Antibody Fv design against a STAS-like domain

The target is the STAS-like domain-containing protein of Clostridioides difficile: MWKIFRNKTIRKKIRTDIINSIKKGEKVIFDFNGVSIISNSFADECFGKILEEMELQTLVNNTEFKDTNDNIRIIIKSVLRKY

We start from this Fv, numbered sequentially along each chain: VH: EVQLVQSGPELKKPGASVKVSCKASGYTFKDNQINWVRQAPGQGLEWMGWINLFSGKPTYADDFKGRFVFSLDTSVSTAYLQISSLKAEDTAVYYCERVGNGDNWGQGTLVTVSS VL: DIQVTQSPSSLSASVGDRVTITCITSTDNPMFTNWYQQKPGKVPKLLISGFGRLQPGVPSRFSGSGSGTDFTLTISSLQPEDVATYYCLQMYFGTNTFGQGTKVEIK

This is the structural model for those sequences.
């Protein structure tokens, strides 16, 4: 289970850990509790760049975006669409 | 380029078991999963689940938790579907599908279960 | 598992007609949809992935759209070679679900 962090330096480590967890067959939950807004840059570093390593179906089947609002969902979809 | 070649058709009696193979060729395992899909005669597609190509860990749709087992032998790039305690309602074509750039389906394996 | 309702179950249209097929899910969670075509006696073929991305070799008359719970496949000008059964696959956490299919025929 992964909680979302705002620190850009940590984002690359988080992405690597997410990818490794998915490759191990673990399920990853992105918990947005208490998060009302994210930037496109944050979403791309954490989620979008994962699609350089795996297909969208694999990412979606192994992850859950919990407690998102509409704006966060729009940003996540916009970022994933680029790949 | 990856091709998926499945084992041939099977004729089984109720209560028997069957193991369908799905061999990948063209050596790219970066796609991370193989999906299994069932199609009963004259019916639509049913998603059965998938297997992680790195870990060998299967995930099953609710209707396929039980008698259905996905497995993997990475040494021969082959995914397997085993169905135990076969029932007449298991009669279907079973497909493997690669998740990846583009789309690749095995040719399907007809499993017929009849007395 | 989530519920997926695909409509219509079948349709008959003339060459050149605009055809629309819809899939609706029972829940709104970041949902992504694949669209598949299966011609009689053939294996299924992916037409459109995820966000409406047309697969290589698929004619531009095919398009996918939608968000939230509603997703649509459109054939802008139906051709004789488009006779097939079409399926959506709703992708979500843990597993996926196919719609029941839409059989498309020419009048």
């Amino acid at each position: 289970m992964w909680k979302i962090f705002r620190n850009k330096t940590i984002r690359k480590k988080i992405r690597t850990d997410i990818i490794n967890s998915i490759k191990k067959g673990e399920k990853v939950i992105f918990d947005f509790n208490g998060v009302s807004i994210i930037s496109n840059s944050f979403a791309d570093e954490c989620f979008g760049k994962i699609l350089e390593e795996m297909e969208l179906q694999t990412l979606v089947n192994n992850t859950e975006f919990k407690d998102t609002n509409d704006n966060i969902r729009i940003i996540i979809k916009s970022v994933l669409r680029k790949y | 380029e990856v091709q998926l070649v499945q084992s041939g058709p099977e004729l089984k009696k109720p209560g028997a078991s069957v193991k369908v193979s799905c061999k990948a060729s063209g050596y790219t395992f970066k796609d991370n999963q193989i999906n299994w899909v069932r199609q009963a005669p004259g019916q639509g597609l049913e998603w059965m689940g998938w297997i992680n190509l790195f870990s060998g860990k299967p995930t099953y749709a609710d209707d396929f938790k039980g008698r259905f087992v996905f497995s993997l032998d990475t040494s021969v790039s082959t995914a397997y579907l085993q169905i135990s305690s076969l029932k007449a309602e298991d009669t279907a074509v079973y497909y493997c599908e690669r998740v990846g750039n583009g789309d690749n389906w095995g040719q399907g394996t007809l499993v017929t279960v009849s007395s | 598992d989530i519920q997926v309702t695909q409509s219509p179950s079948s349709l008959s249209a003339s060459v050149g007609d605009r055809v629309t097929i819809t899939c609706i899910t029972s829940t709104d969670n970041p949902m992504f949809t694949n669209w598949y075509q299966q011609k009689p006696g053939k294996v299924p073929k992916l037409l459109i992935s995820g966000f409406g991305r047309l697969q290589p070799g698929v004619p531009s008359r095919f398009s996918g759209s939608g968000s939230g719970t509603d997703f649509t496949l459109t054939i802008s000008s139906l051709q004789p070679e488009d006779v097939a059964t079409y399926y959506c696959l709703q992708m979500y956490f843990g597993t996926n679900t196919f719609g029941q299919g839409t059989k498309v025929e020419i009048k």

All structures and binding outcomes here are computed predictions, with no experiment behind them.

Design 1. Versus the incumbent, our starting Fv, heavy Asn32Ser, Asn35Asp and Phe54Ile with light Phe51Trp are predicted to bind far worse. Heavy Ser32 loses target Thr58, and heavy Asn52 loses its hydrogen bond to the backbone of target Ile22. The other three replacements keep their partners, so the size of the drop is hard to explain.

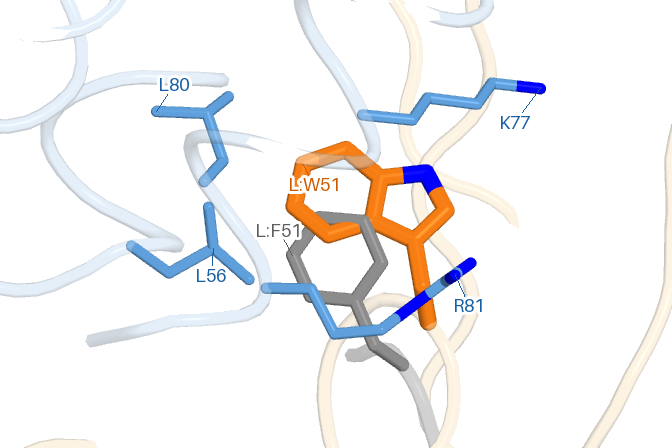
Light Phe51Trp, old side chain gray and new orange, with target Leu56, Lys77, Leu80 and Arg81 in blue. In every panel, a dashed line is a polar contact in that particular model; the description keeps to bonds found in a majority of the models.

Design 2. The predicted outcome of heavy Trp50Phe, Phe54Glu and Thr59Tyr with light Asn96Gln is a much less stable complex. The smaller heavy Phe50 gives up target Asn62, while heavy Glu54 meets target Lys23 without forming a salt bridge. Light Gln96 gains a hydrogen bond to target Gln57, but heavy Asn35 loses its own.

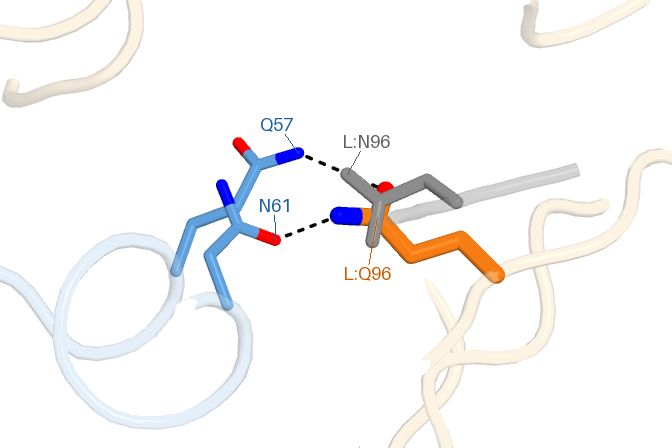
Light Asn96Gln with target Gln57 and Asn61.

Design 3. Assuming the binder acquires heavy Lys30Tyr, Phe54Tyr and Lys57Gln with light Phe32Gly, we expect a less stable complex. Light Phe32 covers target Leu56, Val60 and Leu80, a hydrophobic patch that glycine has no side chain to reach. Heavy Gln57 also drops the lysine's hydrogen bond to target Gly25. Either loss could matter.

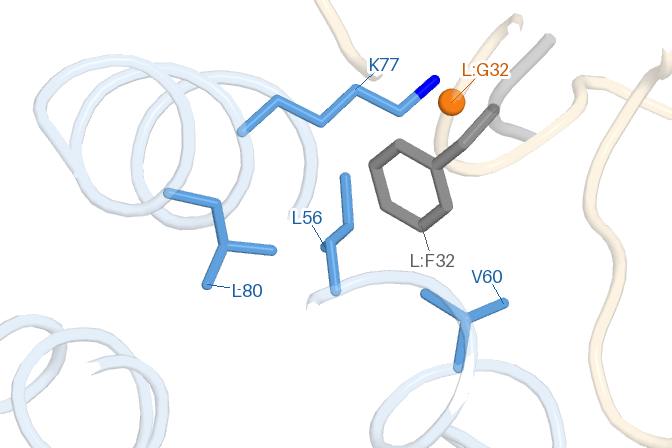
Light Phe32Gly with target Leu56, Val60, Lys77 and Leu80.

Design 4. Versus the incumbent, heavy Asn32Phe and Val99Asp are predicted to bind better. In CDR-H1, the asparagine touches only target Thr58; phenylalanine also reaches target Ile19, Ile22, Lys23 and Met54, plausibly burying more nonpolar surface. Heavy Asp99, in CDR-H3, stays against target Glu55 and Gln57. We cannot separate the two effects, and both replacements carry forward.

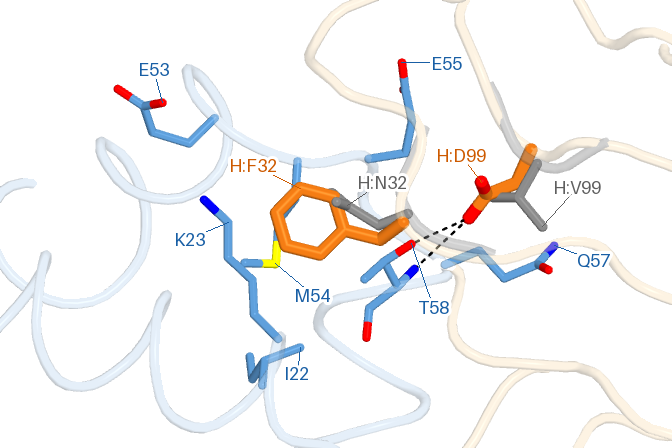
Heavy Asn32Phe and Val99Asp with target Ile22, Lys23, Met54, Glu55, Gln57 and Thr58.

Design 5. The modelled outcome of heavy Phe54Leu with light Phe93Tyr is strong destabilization. Light Tyr93 loses contact with target Glu64 and a backbone hydrogen bond with target Val60. Heavy Leu54 still meets target Lys23, though perhaps less snugly than a flat ring, and heavy Phe32 slips off target Ile22.

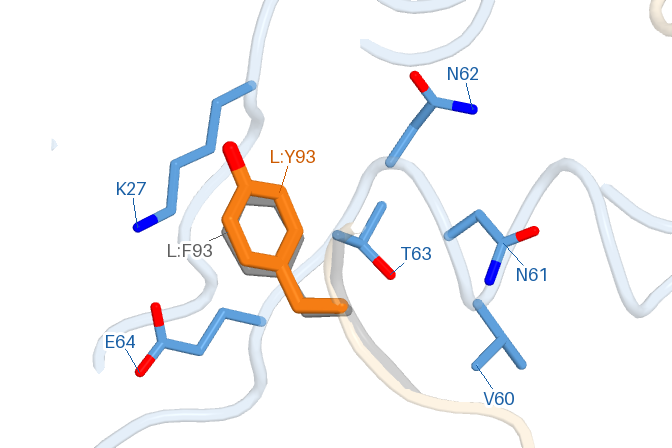
Light Phe93Tyr with target Lys27 and Val60 through Glu64.

Design 6. If the binder takes heavy Phe29Ser and Gly100Ser with light Pro30Ile and Met91Tyr, we expect a more stable complex. In CDR-L1, isoleucine extends proline's contact with target Arg73 to Phe65, Ile76 and Lys77. In CDR-L3, tyrosine keeps target Gln57 and adds Leu56 and Val60. Both heavy serines are peripheral, so broader hydrophobic packing seems the likelier explanation. All four replacements carry forward.

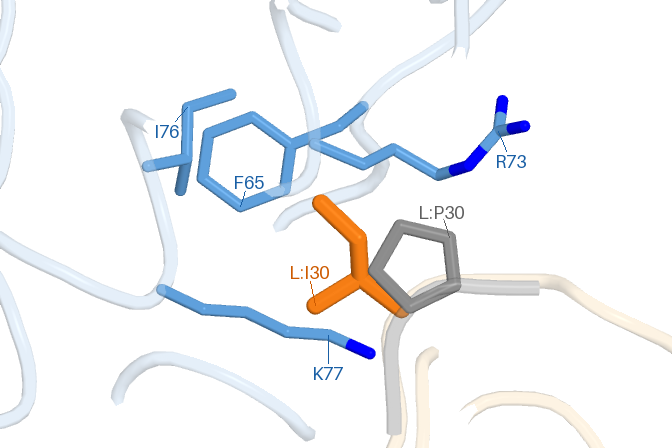
Light Pro30Ile with target Phe65, Arg73, Ile76 and Lys77.

Design 7. Versus the new incumbent, heavy Phe32Trp, Asp99Gln and Ser100Glu with light Phe32Leu are predicted to bind worse. Tryptophan gains contacts, but heavy Gln99 loses the hydrogen bonds that aspartate now makes to target Thr58. Heavy Glu100 puts a negative charge beside target Glu55, inviting repulsion, and light Leu32 falls short of target Lys77 and Leu80.

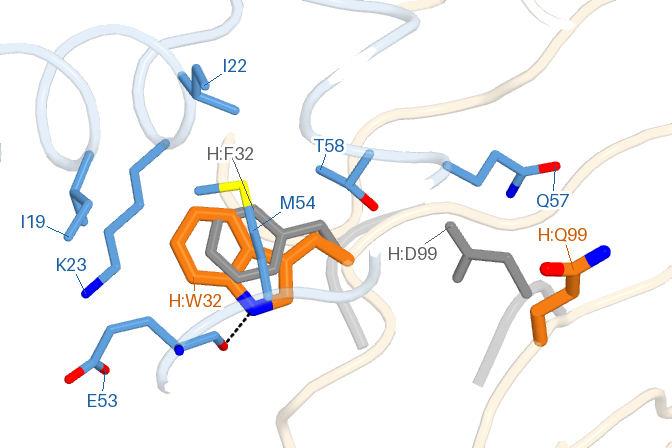
Heavy Phe32Trp and Asp99Gln with target Ile19, Ile22, Glu53, Met54, Gln57 and Thr58.

Design 8. The computed outcome of heavy Lys57Tyr, Ser100Asn and Asn101His with light Asn96Leu is destabilization. Leucine's side chain cannot make the asparagine's hydrogen bond to target Asn61, and heavy Tyr57 gives up the bond to target Gly25. Heavy positions 100 and 101 still only graze target Glu55, offering no obvious compensation.

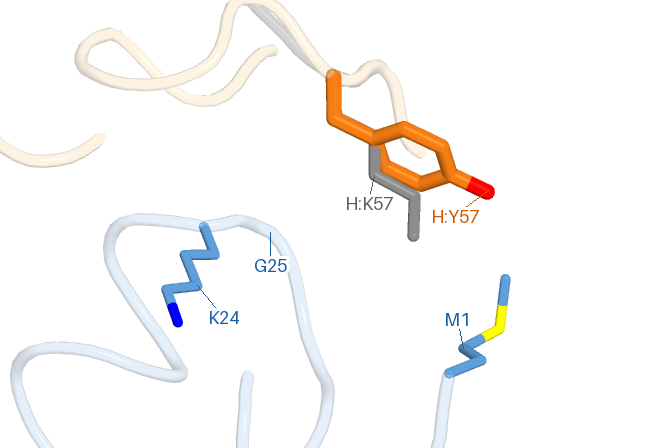
Heavy Lys57Tyr with target Met1, Lys24 and Gly25.

Design 9. Assuming the binder acquires heavy Asn52Tyr with light Phe32Leu, Phe51Asp and Tyr91Phe, we expect a far less stable complex. Heavy Tyr52 trades a hydrogen bond to target Ile22 for packing, and may crowd heavy Phe32, which loses target Ile22, Lys23 and Met54. Light Leu32 and Asp51 both leave target Leu80, although the aspartate forms a salt bridge with target Arg81.

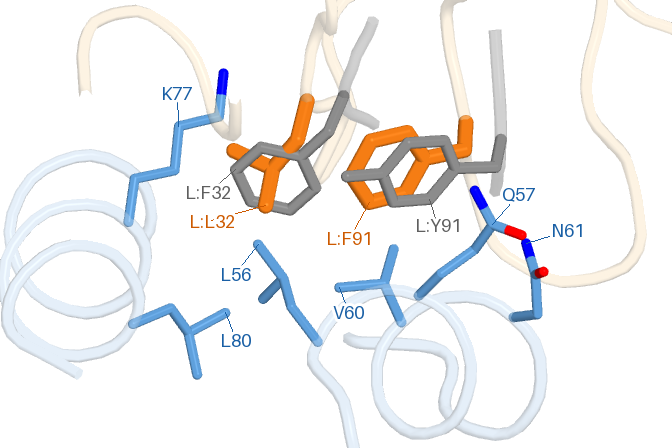
Light Tyr91Phe and Phe32Leu with target Leu56, Gln57, Val60, Lys77 and Leu80.

Design 10. Versus the incumbent, heavy Phe54Ile and Ser55Thr with light Arg53Gln and Asn96Asp are predicted to bind much worse. In the incumbent, these heavy positions hold target Lys23 and Lys24, and the light ones hydrogen-bond to target Arg81, Tyr83 and Asn61. The variant cannot be placed reliably on the target, so we cannot say which contacts fail.

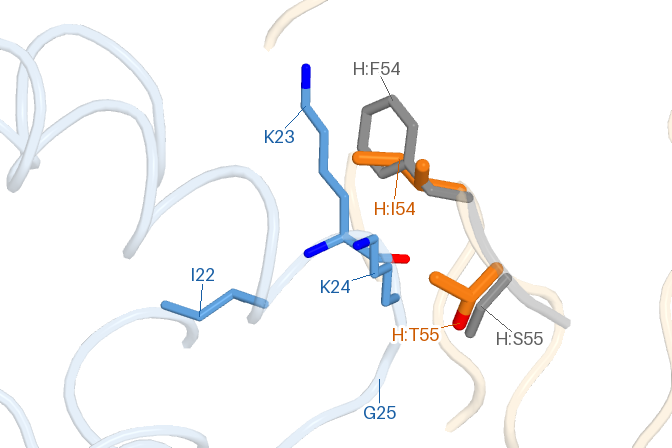
Heavy Ser55Thr and Phe54Ile, laid onto the incumbent's pose, with target Ile22 through Gly25.

Design 11. The predicted outcome of heavy Gln33Leu and Phe54Tyr with light Phe51Asp and Arg53Lys is roughly unchanged stability. Light Asp51 exchanges packing against target Leu56 and Leu80 for salt bridges with Lys77 and Arg81. Those may offset the hydrogen bonds lost at heavy 33 and light 53. Heavy Tyr54 keeps target Lys23. The incumbent stays.

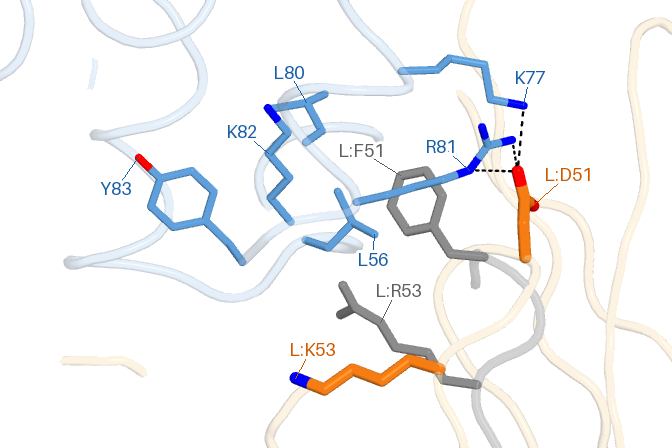
Light Phe51Asp and Arg53Lys with target Leu56, Lys77, Leu80, Arg81 and Tyr83.

Design 12. If the binder takes heavy Phe32His with light Asp28Glu, Arg53Lys and Phe93Tyr, we expect a less stable complex. The more polar heavy His32 bonds to the backbone of target Glu53 but leaves hydrophobic Ile22. Light Lys53 keeps the bond to target Tyr83 and loses the one to Arg81. Light Tyr93 retains its contacts this time, and light Glu28 remains marginal.

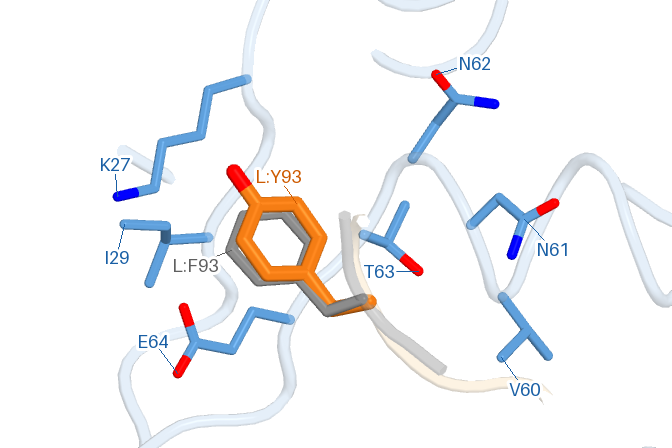
Light Phe93Tyr with target Lys27, Ile29 and Val60 through Glu64.

Design 13. Versus the incumbent, heavy Phe54Tyr and Asn101Ser with light Phe51Asp and Tyr91Phe are predicted to bind about equally well. Light Phe91 keeps target Leu56, Gln57 and Val60, suggesting that the ring matters more than the hydroxyl. Light Asp51 again swaps hydrophobic packing for salt bridges, and the backbone of heavy Ser101 bonds to target Glu55. Nothing carries forward.

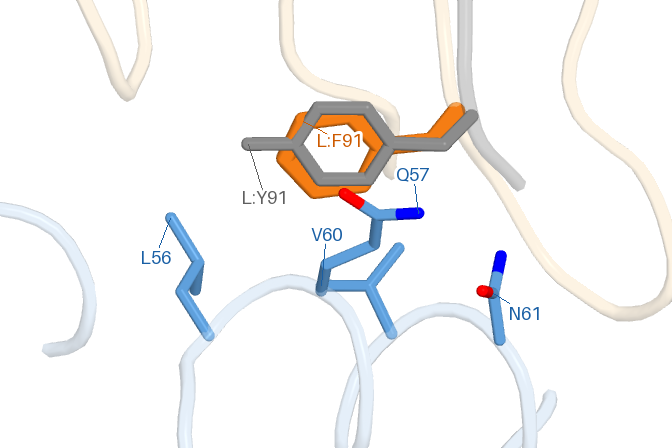
Light Tyr91Phe with target Leu56, Gln57, Val60 and Asn61.

Design 14. The modelled outcome of heavy Phe54Tyr with light Met31Ser, Phe93Ser and Thr95Gly is stabilization. Light Phe93 lies on a polar surface, where serine instead hydrogen-bonds to target Lys27 and the backbone of Thr63. Light Gly95 bonds through its backbone to target Asn61, and light Asn96 adds a bond to target Gln57. Smaller residues may let CDR-L3 settle into this polar network; contacts at heavy 54 and light 31 change little. All four replacements carry forward.

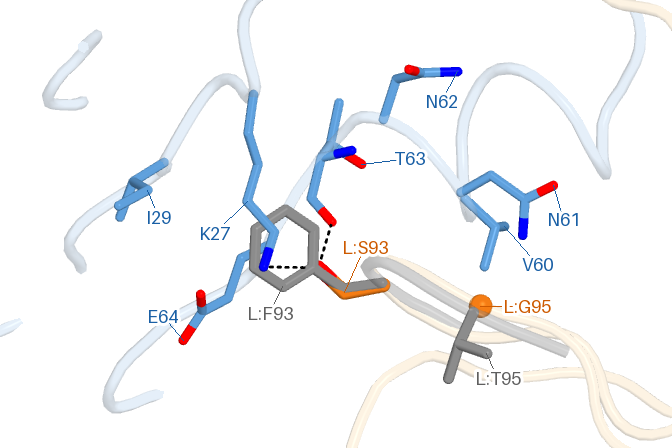
Light Phe93Ser and Thr95Gly with target Lys27, Asn61, Thr63 and Glu64.

Design 15. Assuming the binder acquires heavy Lys30Arg with light Phe32Val, Arg53Asp and Gly95Tyr, we expect a less stable complex. Heavy Arg30 adds hydrogen bonds and a salt bridge with target Glu55, but light-chain losses apparently outweigh them. Light Val32 leaves target Leu56 and Leu80, light Asp53 drops the bonds to target Arg81 and Tyr83, and light Tyr95 loses target Asn61.

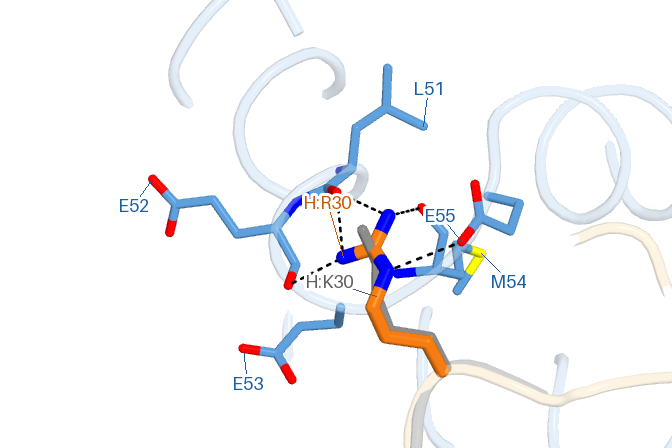
Heavy Lys30Arg with target Leu51 through Glu55.

The best overall is design 14, which includes the replacements from designs 4 and 6 and is predicted to bind far better than the start: VH: EVQLVQSGPELKKPGASVKVSCKASGYTSKDFQINWVRQAPGQGLEWMGWINLYSGKPTYADDFKGRFVFSLDTSVSTAYLQISSLKAEDTAVYYCERDSNGDNWGQGTLVTVSS VL: DIQVTQSPSSLSASVGDRVTITCITSTDNISFTNWYQQKPGKVPKLLISGFGRLQPGVPSRFSGSGSGTDFTLTISSLQPEDVATYYCLQYYSGGNTFGQGTKVEIK

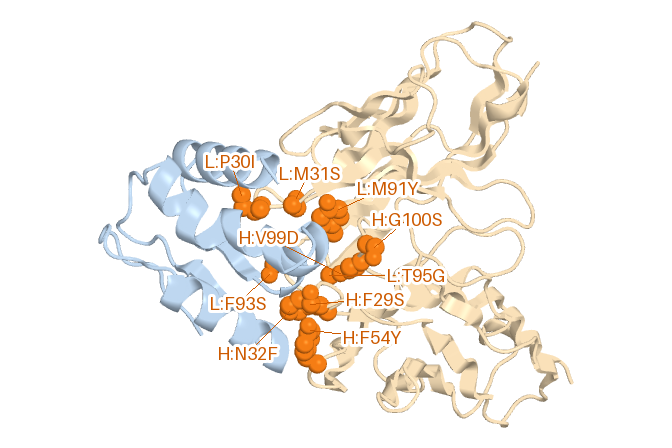
The final complex, target pale blue and binder pale orange, with side chains that differ from the start as orange spheres.

So what does this target want? Replacements always come in groups here, so each preference is an inference. The predictions favor substantial nonpolar side chains against its helices: heavy Phe32 over target Ile22 and Met54, light Ile30 against target Ile76 and nearby Phe65, and rings at light 32 and 91 over the patch of target Leu56, Val60 and Leu80. At heavy 54 they favor phenylalanine or tyrosine along target Lys23; every design without a ring there fares far worse. Light 51 appears to accept phenylalanine or a salt-bridging aspartate.

On polar surfaces, the predictions favor hydrogen bonding: heavy Asp99 to target Thr58, heavy Asn52 and light Arg53 to the target backbone, and compact light Ser93, Gly95 and Asn96 around target Lys27, Gln57, Asn61 and Thr63. They argue against shrinking light Phe32 or replacing light Asn96 and, more tentatively, against bulk at heavy 52 or light 95 and an acid at heavy 100 beside target Glu55.